The target is a Streptomyces response regulator with a CheY-like receiver domain and a helix-turn-helix DNA-binding domain; the sequence here may cover just one domain.

Target sequence: MTTLTGGPVRRIPADGSTGRLSPRDVQILAGLARGHTAATIASNLETTEWSVKSRTRRMAILWQITGAHHAALVDRAYRHGHLIVVRQRALPPLTGRLAQVLECAACGLGVRATAADIGISTETVRTHRQRLLQKLGAPCMARAVAVAWEAGILGPLPRREAHHA

The site is mostly helical and rich in arginine, with a tryptophan among its polar residues. The starting design is an 89-residue helical minibinder.

Starting sequence: DDDDDDEEKDKAMDKVFAKAVKFWKKNYGGVSEDAFFAALDDAMDETYSKYGPDKKAEKVWELLKKELGGKVEKAAFKAFIKDIEKALQ

Co-folded model of the target and the binder:
């Protein structure tokens, strides 16, 4: 058993490691960043959807992401160095509202929480998410976050956190 | 929520995870939730497609006992694994 030092609400091993991820966990994060479903990831890794979803939920708990939102997991994976930007992308800049919606997803907010945070309707959030996916050529928000990291739209600098989430 | 977040719609998996959390609390309370699930997930991966259901459950029990210790009876653990797998069918 590892005793936490200096942070009783955090599960950081006493030896200073940042919470070890298995190679399988990193492979799952890579699959999420590619826009794959849990079923596709399980097939590619020759394992069950249980393992993929259980590991995903554990990573969300480790990183204090409310709900197992895949977009936030991908953002954290880049921020913590588990995924590395290998190739920069050249993309047009995002508009202010699309950038806000992307940042909310990267912080782990679903549609309702995003609507509340920005002060717009859930219908409008869905419309913005669809536009964002089209603009980034992504099938889902997790892939959109990955593309945004590759384009420098998201990066290691601090971003605004959702204060009421 | 909306149809855009598939994680929020997986209610069947939520029930399975709740059962697993309850089993962890009852039988592995001296082990962190993360350590229990990490060991369980590793054991489930290691035994994937290698055994019939009963022998798989026994092998998973052996792997967790080796990794985490504990006094969980083999029969109780095997019933838990079979419950998880049946609930996912």

All structures and binding effects described here are computed, not measured. Each variant is compared with the template, the best design so far, and all replacements are in the binder.

## Variant 1: D6Y

Binder D6, in helix 1, only grazes target H70. What does D6Y do?

Prediction: It is expected to enhance affinity and becomes the template. Y6 finds no stable partner, but the binder shifts: its D3 forms a salt bridge with target R129, and its D5 reaches target H70 and A142. The benefit may therefore be indirect.

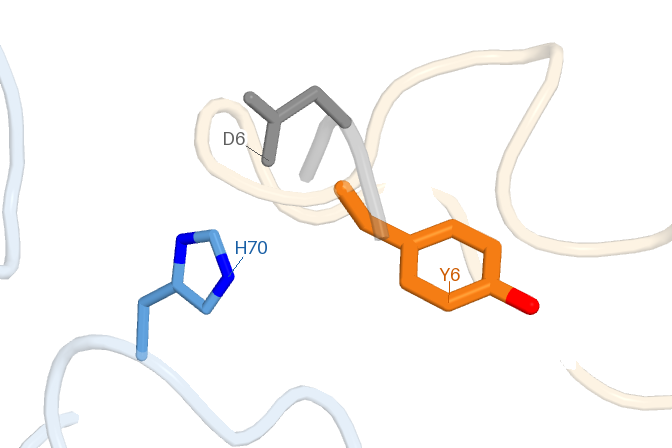
D6Y near target H70, with the old side chain gray, the new one orange and target residues blue. Throughout, dashed lines are the polar contacts of just the one model drawn; only those that persist from model to model count as bonds in the text.

## Variant 2: F17M and L88I

Binder F17 lies against target S54, R57, R58 and I61, and binder L88 against target E49 and W50. How do F17M and L88I fare?

Prediction: The pair is expected to reduce affinity sharply, so the template stands. M17 touches target W50 and S54, I88 keeps only W50, and binder D10 loses target R57. Losing the ring's broad packing may matter, though neither replacement is tested alone.

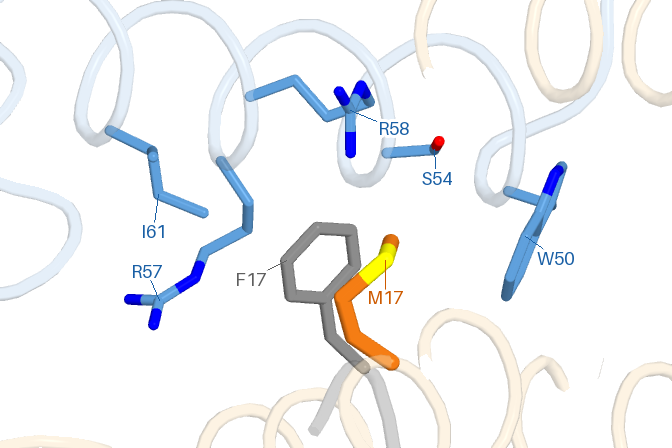
F17M with target W50, S54, R57, R58 and I61.

## Variant 3: S32H and L40Y

Binder S32, in a loop, has no lasting target contact, while L40 rests on target W50. What follows from S32H with L40Y?

Prediction: A large reduction in affinity is expected, and both are dropped. In a shifted pose, H32 meets target G16, but Y40 scarcely reaches W50. Tyrosine may fit poorly where leucine sat, although H32 could share the blame.

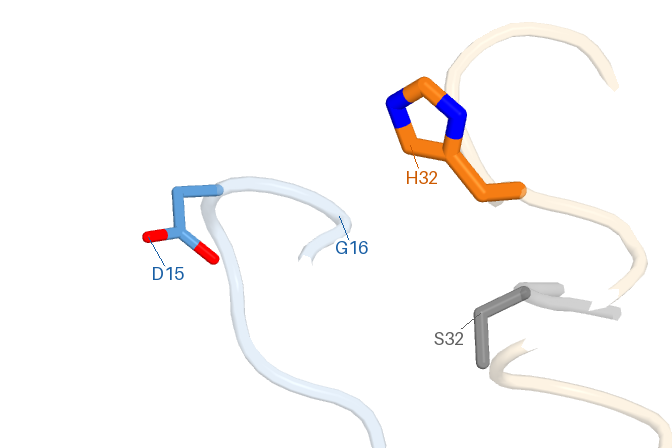
S32H with target D15 and G16.

## Variant 4: E7Q and A38D

Binder E7 pairs with target K53 but sits near the like charge of target E49; binder A38 has no regular partner. What happens with E7Q and A38D?

Prediction: Together they are expected to enhance affinity, and both enter the template. The pose shifts, Q7 makes no lasting contact, and D38 forms salt bridges with target R55 and R58. The new attraction, relief of repulsion, or both could be responsible.

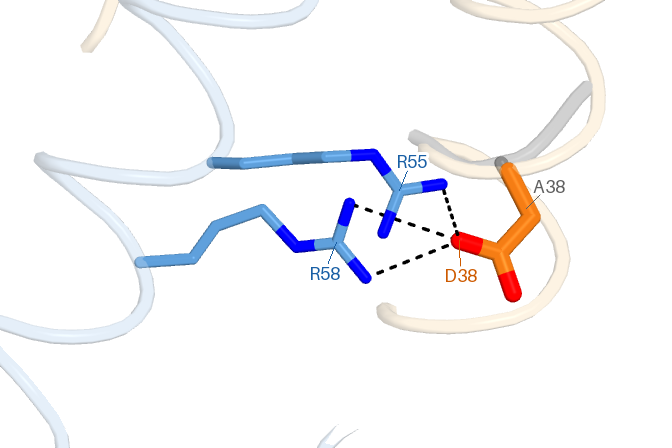
A38D with target R55 and R58.

## Variant 5: D41N

Binder D41 hydrogen-bonds to target W50 and S54, touches S51 and forms salt bridges with R55 and R58. What is the effect of D41N, similar in shape but neutral?

Prediction: Reduced affinity is expected, so D41 stays. N41 keeps the hydrogen bonds without the salt bridges, and binder F17 slips off target R58 and I61. In this template, the charge appears to help hold the pose.

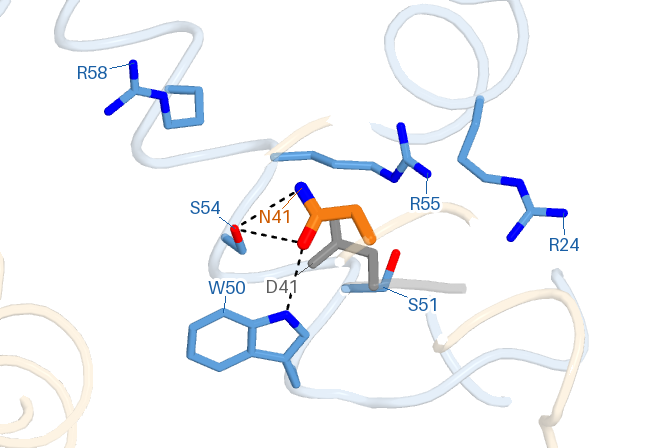
D41N with target residues including W50, S54, R55 and R58.

## Variant 6: A20V and D38E

Binder A20 just brushes target W50, and binder D38 bridges target R55 and R58. How does enlarging both, through A20V and D38E, play out?

Prediction: This variant is expected to reduce affinity and is set aside. V20 presses against target W50, but E38 pairs only with R55. Aspartate's shorter reach may suit these arginines, though the valine's effect cannot be separated.

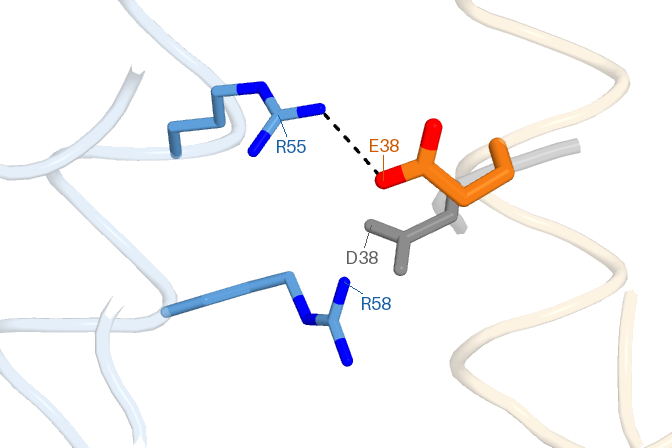
D38E with target R55 and R58.

## Variant 7: M44I

Binder M44, in helix 2, leans on target W50. What comes of M44I?

Prediction: The replacement is expected to reduce affinity, and M44 remains. I44 still touches target W50, but binder D41 loses its salt bridge to target R55, and binder D3 leaves target G110. Flexible methionine may settle around the ring better than branched isoleucine.

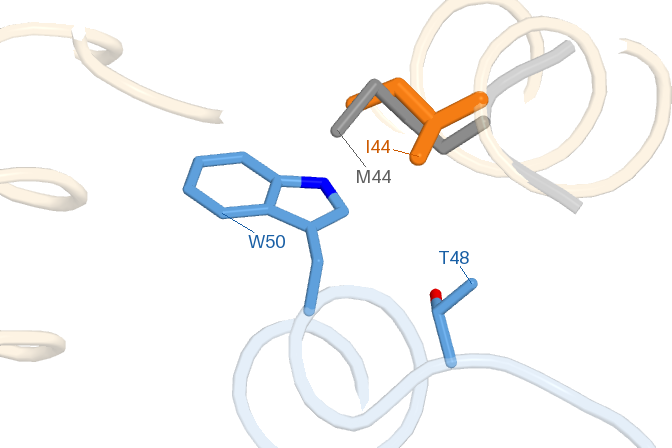
M44I with target T48 and W50.

## Variant 8: M13F and D41N

Binder M13 contacts target W50, K53 and R57, while binder D41 engages target W50, S51, S54, R55 and R58. What if M13F accompanies D41N?

Prediction: Affinity is expected to stay about the same, and the template is kept. F13 trades target R57 for S54. N41 loses the salt bridges but keeps its hydrogen bonds and adds a backbone one to target S51. The contacts do not clearly explain why the pair escapes the cost of D41N alone.

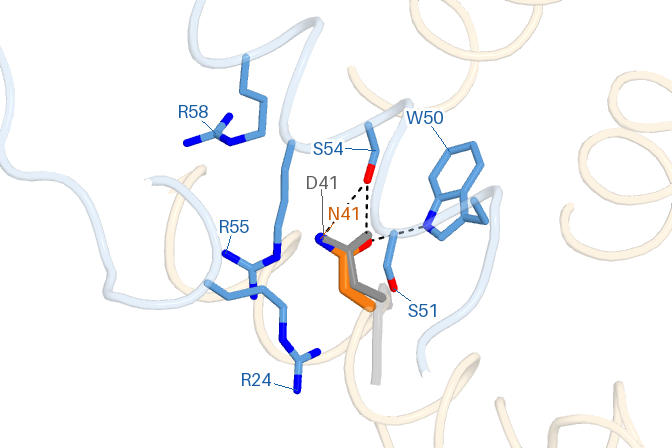
D41N with target residues including W50, S51 and S54.

## Variant 9: D5E and D42A

Binder D5 now has no stable partner, and D42 forms a salt bridge with target R24. Where do D5E and D42A lead?

Prediction: Enhanced affinity is expected, and both are carried forward. Neither E5 nor A42 holds a target contact, so the contacts leave this gain unexplained.

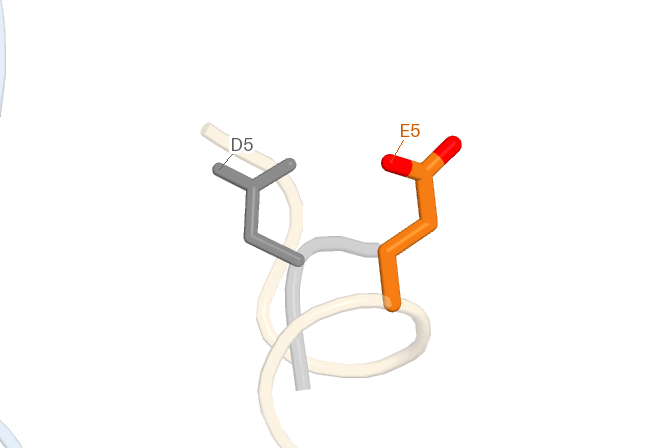
D5E, with no target residue near enough to be drawn.

## Variant 10: F37E

Binder F37 sits against target W50 and R58. What does F37E do by placing an acid beside that arginine?

Prediction: It is expected to reduce affinity greatly and is discarded. No reliable binding pose emerges, so new contacts cannot be described. The phenyl ring probably supplies packing that a complementary charge cannot replace.

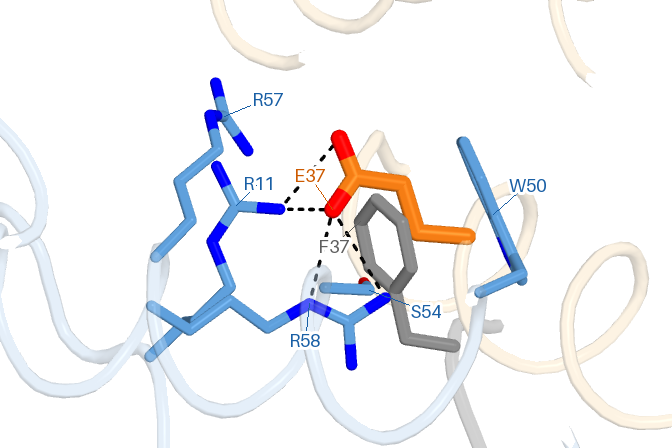
F37E with target R11, W50, S54, R57 and R58.

## Variant 11: M13F

Binder M13 still touches target W50, K53 and R57. How does M13F behave alone?

Prediction: By itself it is expected to reduce affinity, so M13 stays. F13 again exchanges target R57 for S54, and binder D4 loses its salt bridge to target R126. The rigid ring may fit less well, though variant 8 suggests that this depends on the surrounding residues.

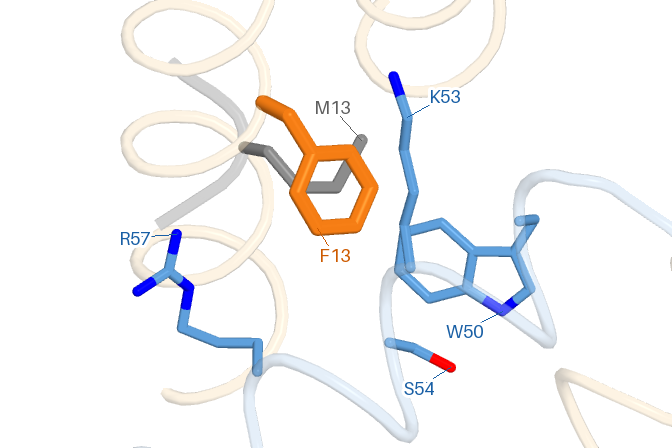
M13F with target W50, K53, S54 and R57.

## Variant 12: Y6D

In the current template, binder Y6 lies against target A68 and H69 and hydrogen-bonds to the A68 backbone. What happens when Y6D restores the original residue?

Prediction: The reversal is expected to reduce affinity, and Y6 is retained. D6 has no lasting contact, and the pose moves. Tyrosine likely reaches a target loop that the short aspartate cannot hold.

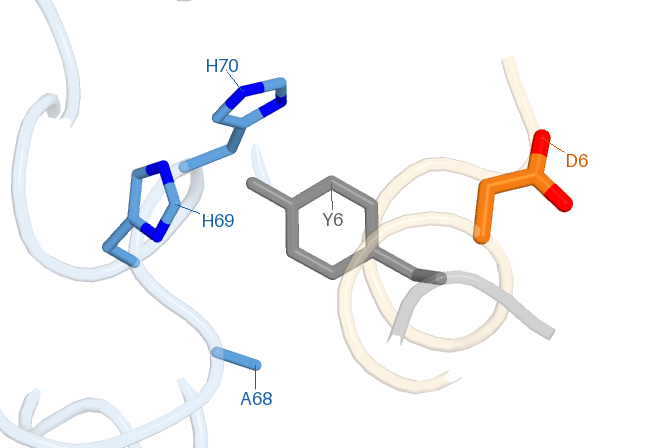
Y6D with target A68, H69 and H70.

## Variant 13: D4T and F37Y

Binder D4 pairs with target R126, and binder F37 rests against target W50 and R58. What do D4T and F37Y bring?

Prediction: A steep reduction in affinity is expected, and neither is kept. T4 gives up the salt bridge. Y37 retains the ring's partners, but binder D38 loses target R58. The missing charge, the added hydroxyl, or both may be the cause.

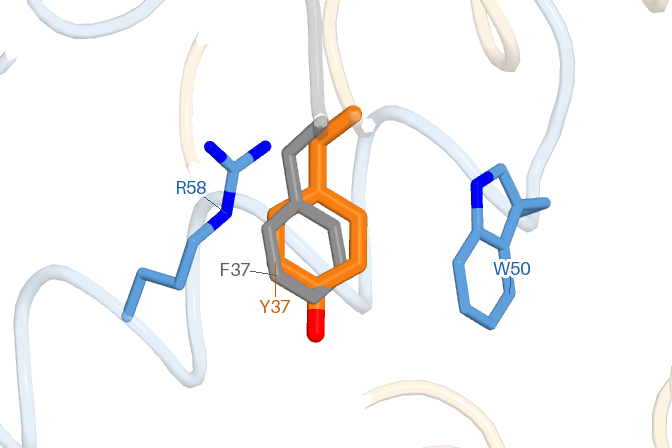
F37Y with target W50 and R58.

## Variant 14: D3L and L40F

Binder D3 touches target G110 and pairs with R129; binder L40 contacts target W50. How does the design respond to D3L and L40F?

Prediction: They are expected to reduce affinity markedly, leaving the template unchanged. L3 meets target C140 instead, and F40 stays on W50, but the shifted binder loses hydrogen bonds to target S54 and T48. The lost salt bridge and crowding around W50 are both plausible reasons.

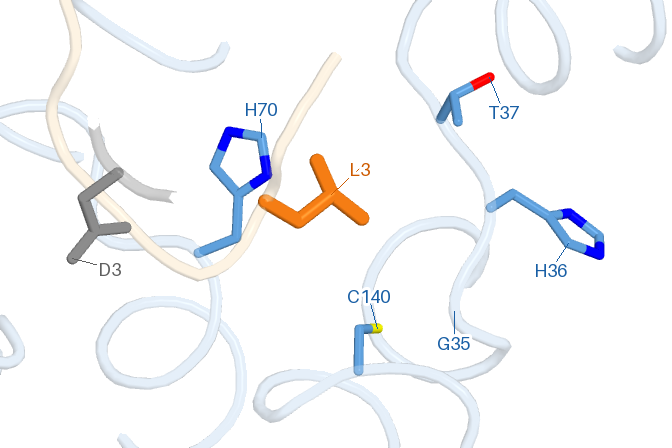
D3L, with the old binder laid onto the new pose, near target G35, H36, T37, H70 and C140.

## Variant 15: M13F and Y48K

Binder M13 meets target W50, K53 and R57, and binder Y48, in a loop, touches target T48. What results from M13F with Y48K?

Prediction: Affinity is expected to be reduced, so neither is adopted. K48 contacts target T47 and T48 and hydrogen-bonds to the T47 backbone. F13 lacks the contact with target R57, and binder D4 loses target R126. This echoes M13F alone, suggesting that the lysine does not compensate.

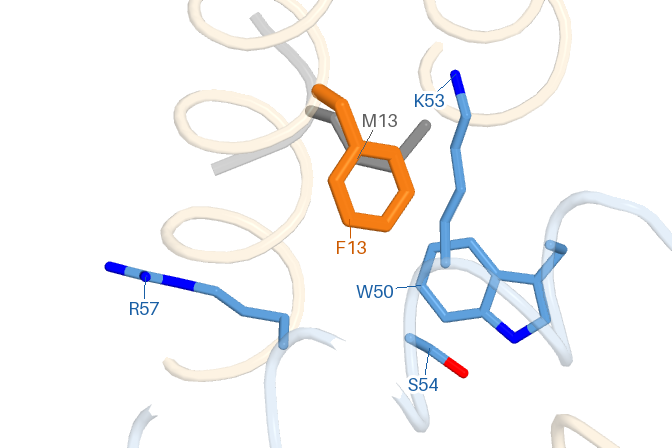
M13F beside target W50, K53, S54 and R57.

## Variant 16: M13F and G52P

Binder G52 sits in a loop with no regular target partner, while M13 contacts target W50, K53 and R57. What about M13F with G52P?

Prediction: The combination is expected to reduce affinity, and the template holds. P52 gains no contact, F13 swaps target R57 for S54, and binder D4 again parts from target R126. Stiffening the loop apparently does not offset the phenylalanine.

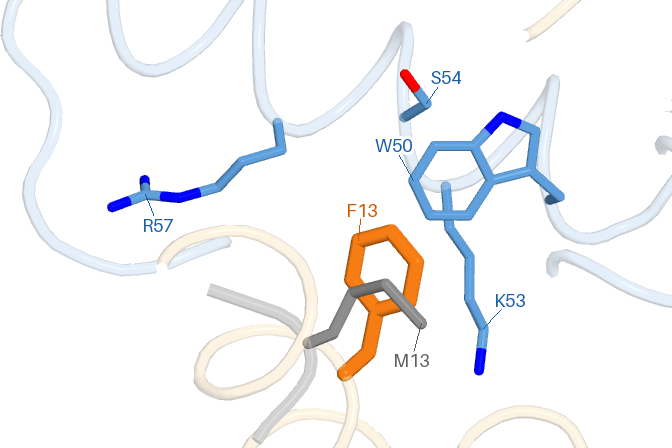
M13F among target W50, K53, S54 and R57.

## What this target wants

The best design is variant 9, carrying D5E, D6Y, E7Q, A38D and D42A. Together these are expected to enhance affinity greatly over the start, and the interface is predicted with confidence.

Final sequence: DDDDEYQEKDKAMDKVFAKAVKFWKKNYGGVSEDAFFDALDAAMDETYSKYGPDKKAEKVWELLKKELGGKVEKAAFKAFIKDIEKALQ

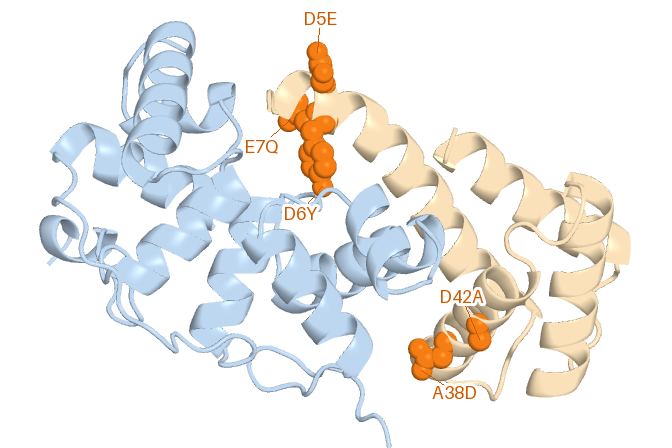
The final complex, with the target pale blue, the binder pale orange and side chains that differ from the start as orange spheres.

The predictions favor a closely fitted hydrophobic cradle for target W50, built from binder M13, F37, L40, M44, I84 and L88, with F17 covering the neighboring target helix surface. Single replacements support phenylalanine at 37 and flexible methionine at 13 and 44. Support for F17, L40 and L88 comes only from paired replacements.

Around that core, they favor acids facing target arginines: binder D2, D3 and D4 toward R126 and R129, D10 and D14 toward R57, and D34, D38, D41 and D45 toward R58, R55 and R24. Of these, only D41 is tested alone. Tyrosine is preferred to aspartate at binder position 6, beside target A68 and H69.

The predictions argue against putting charge at 37, adding bulk or branching around target W50, and removing well-placed acids. Yet not every salt bridge is needed: the best design gives up the one made by binder D42.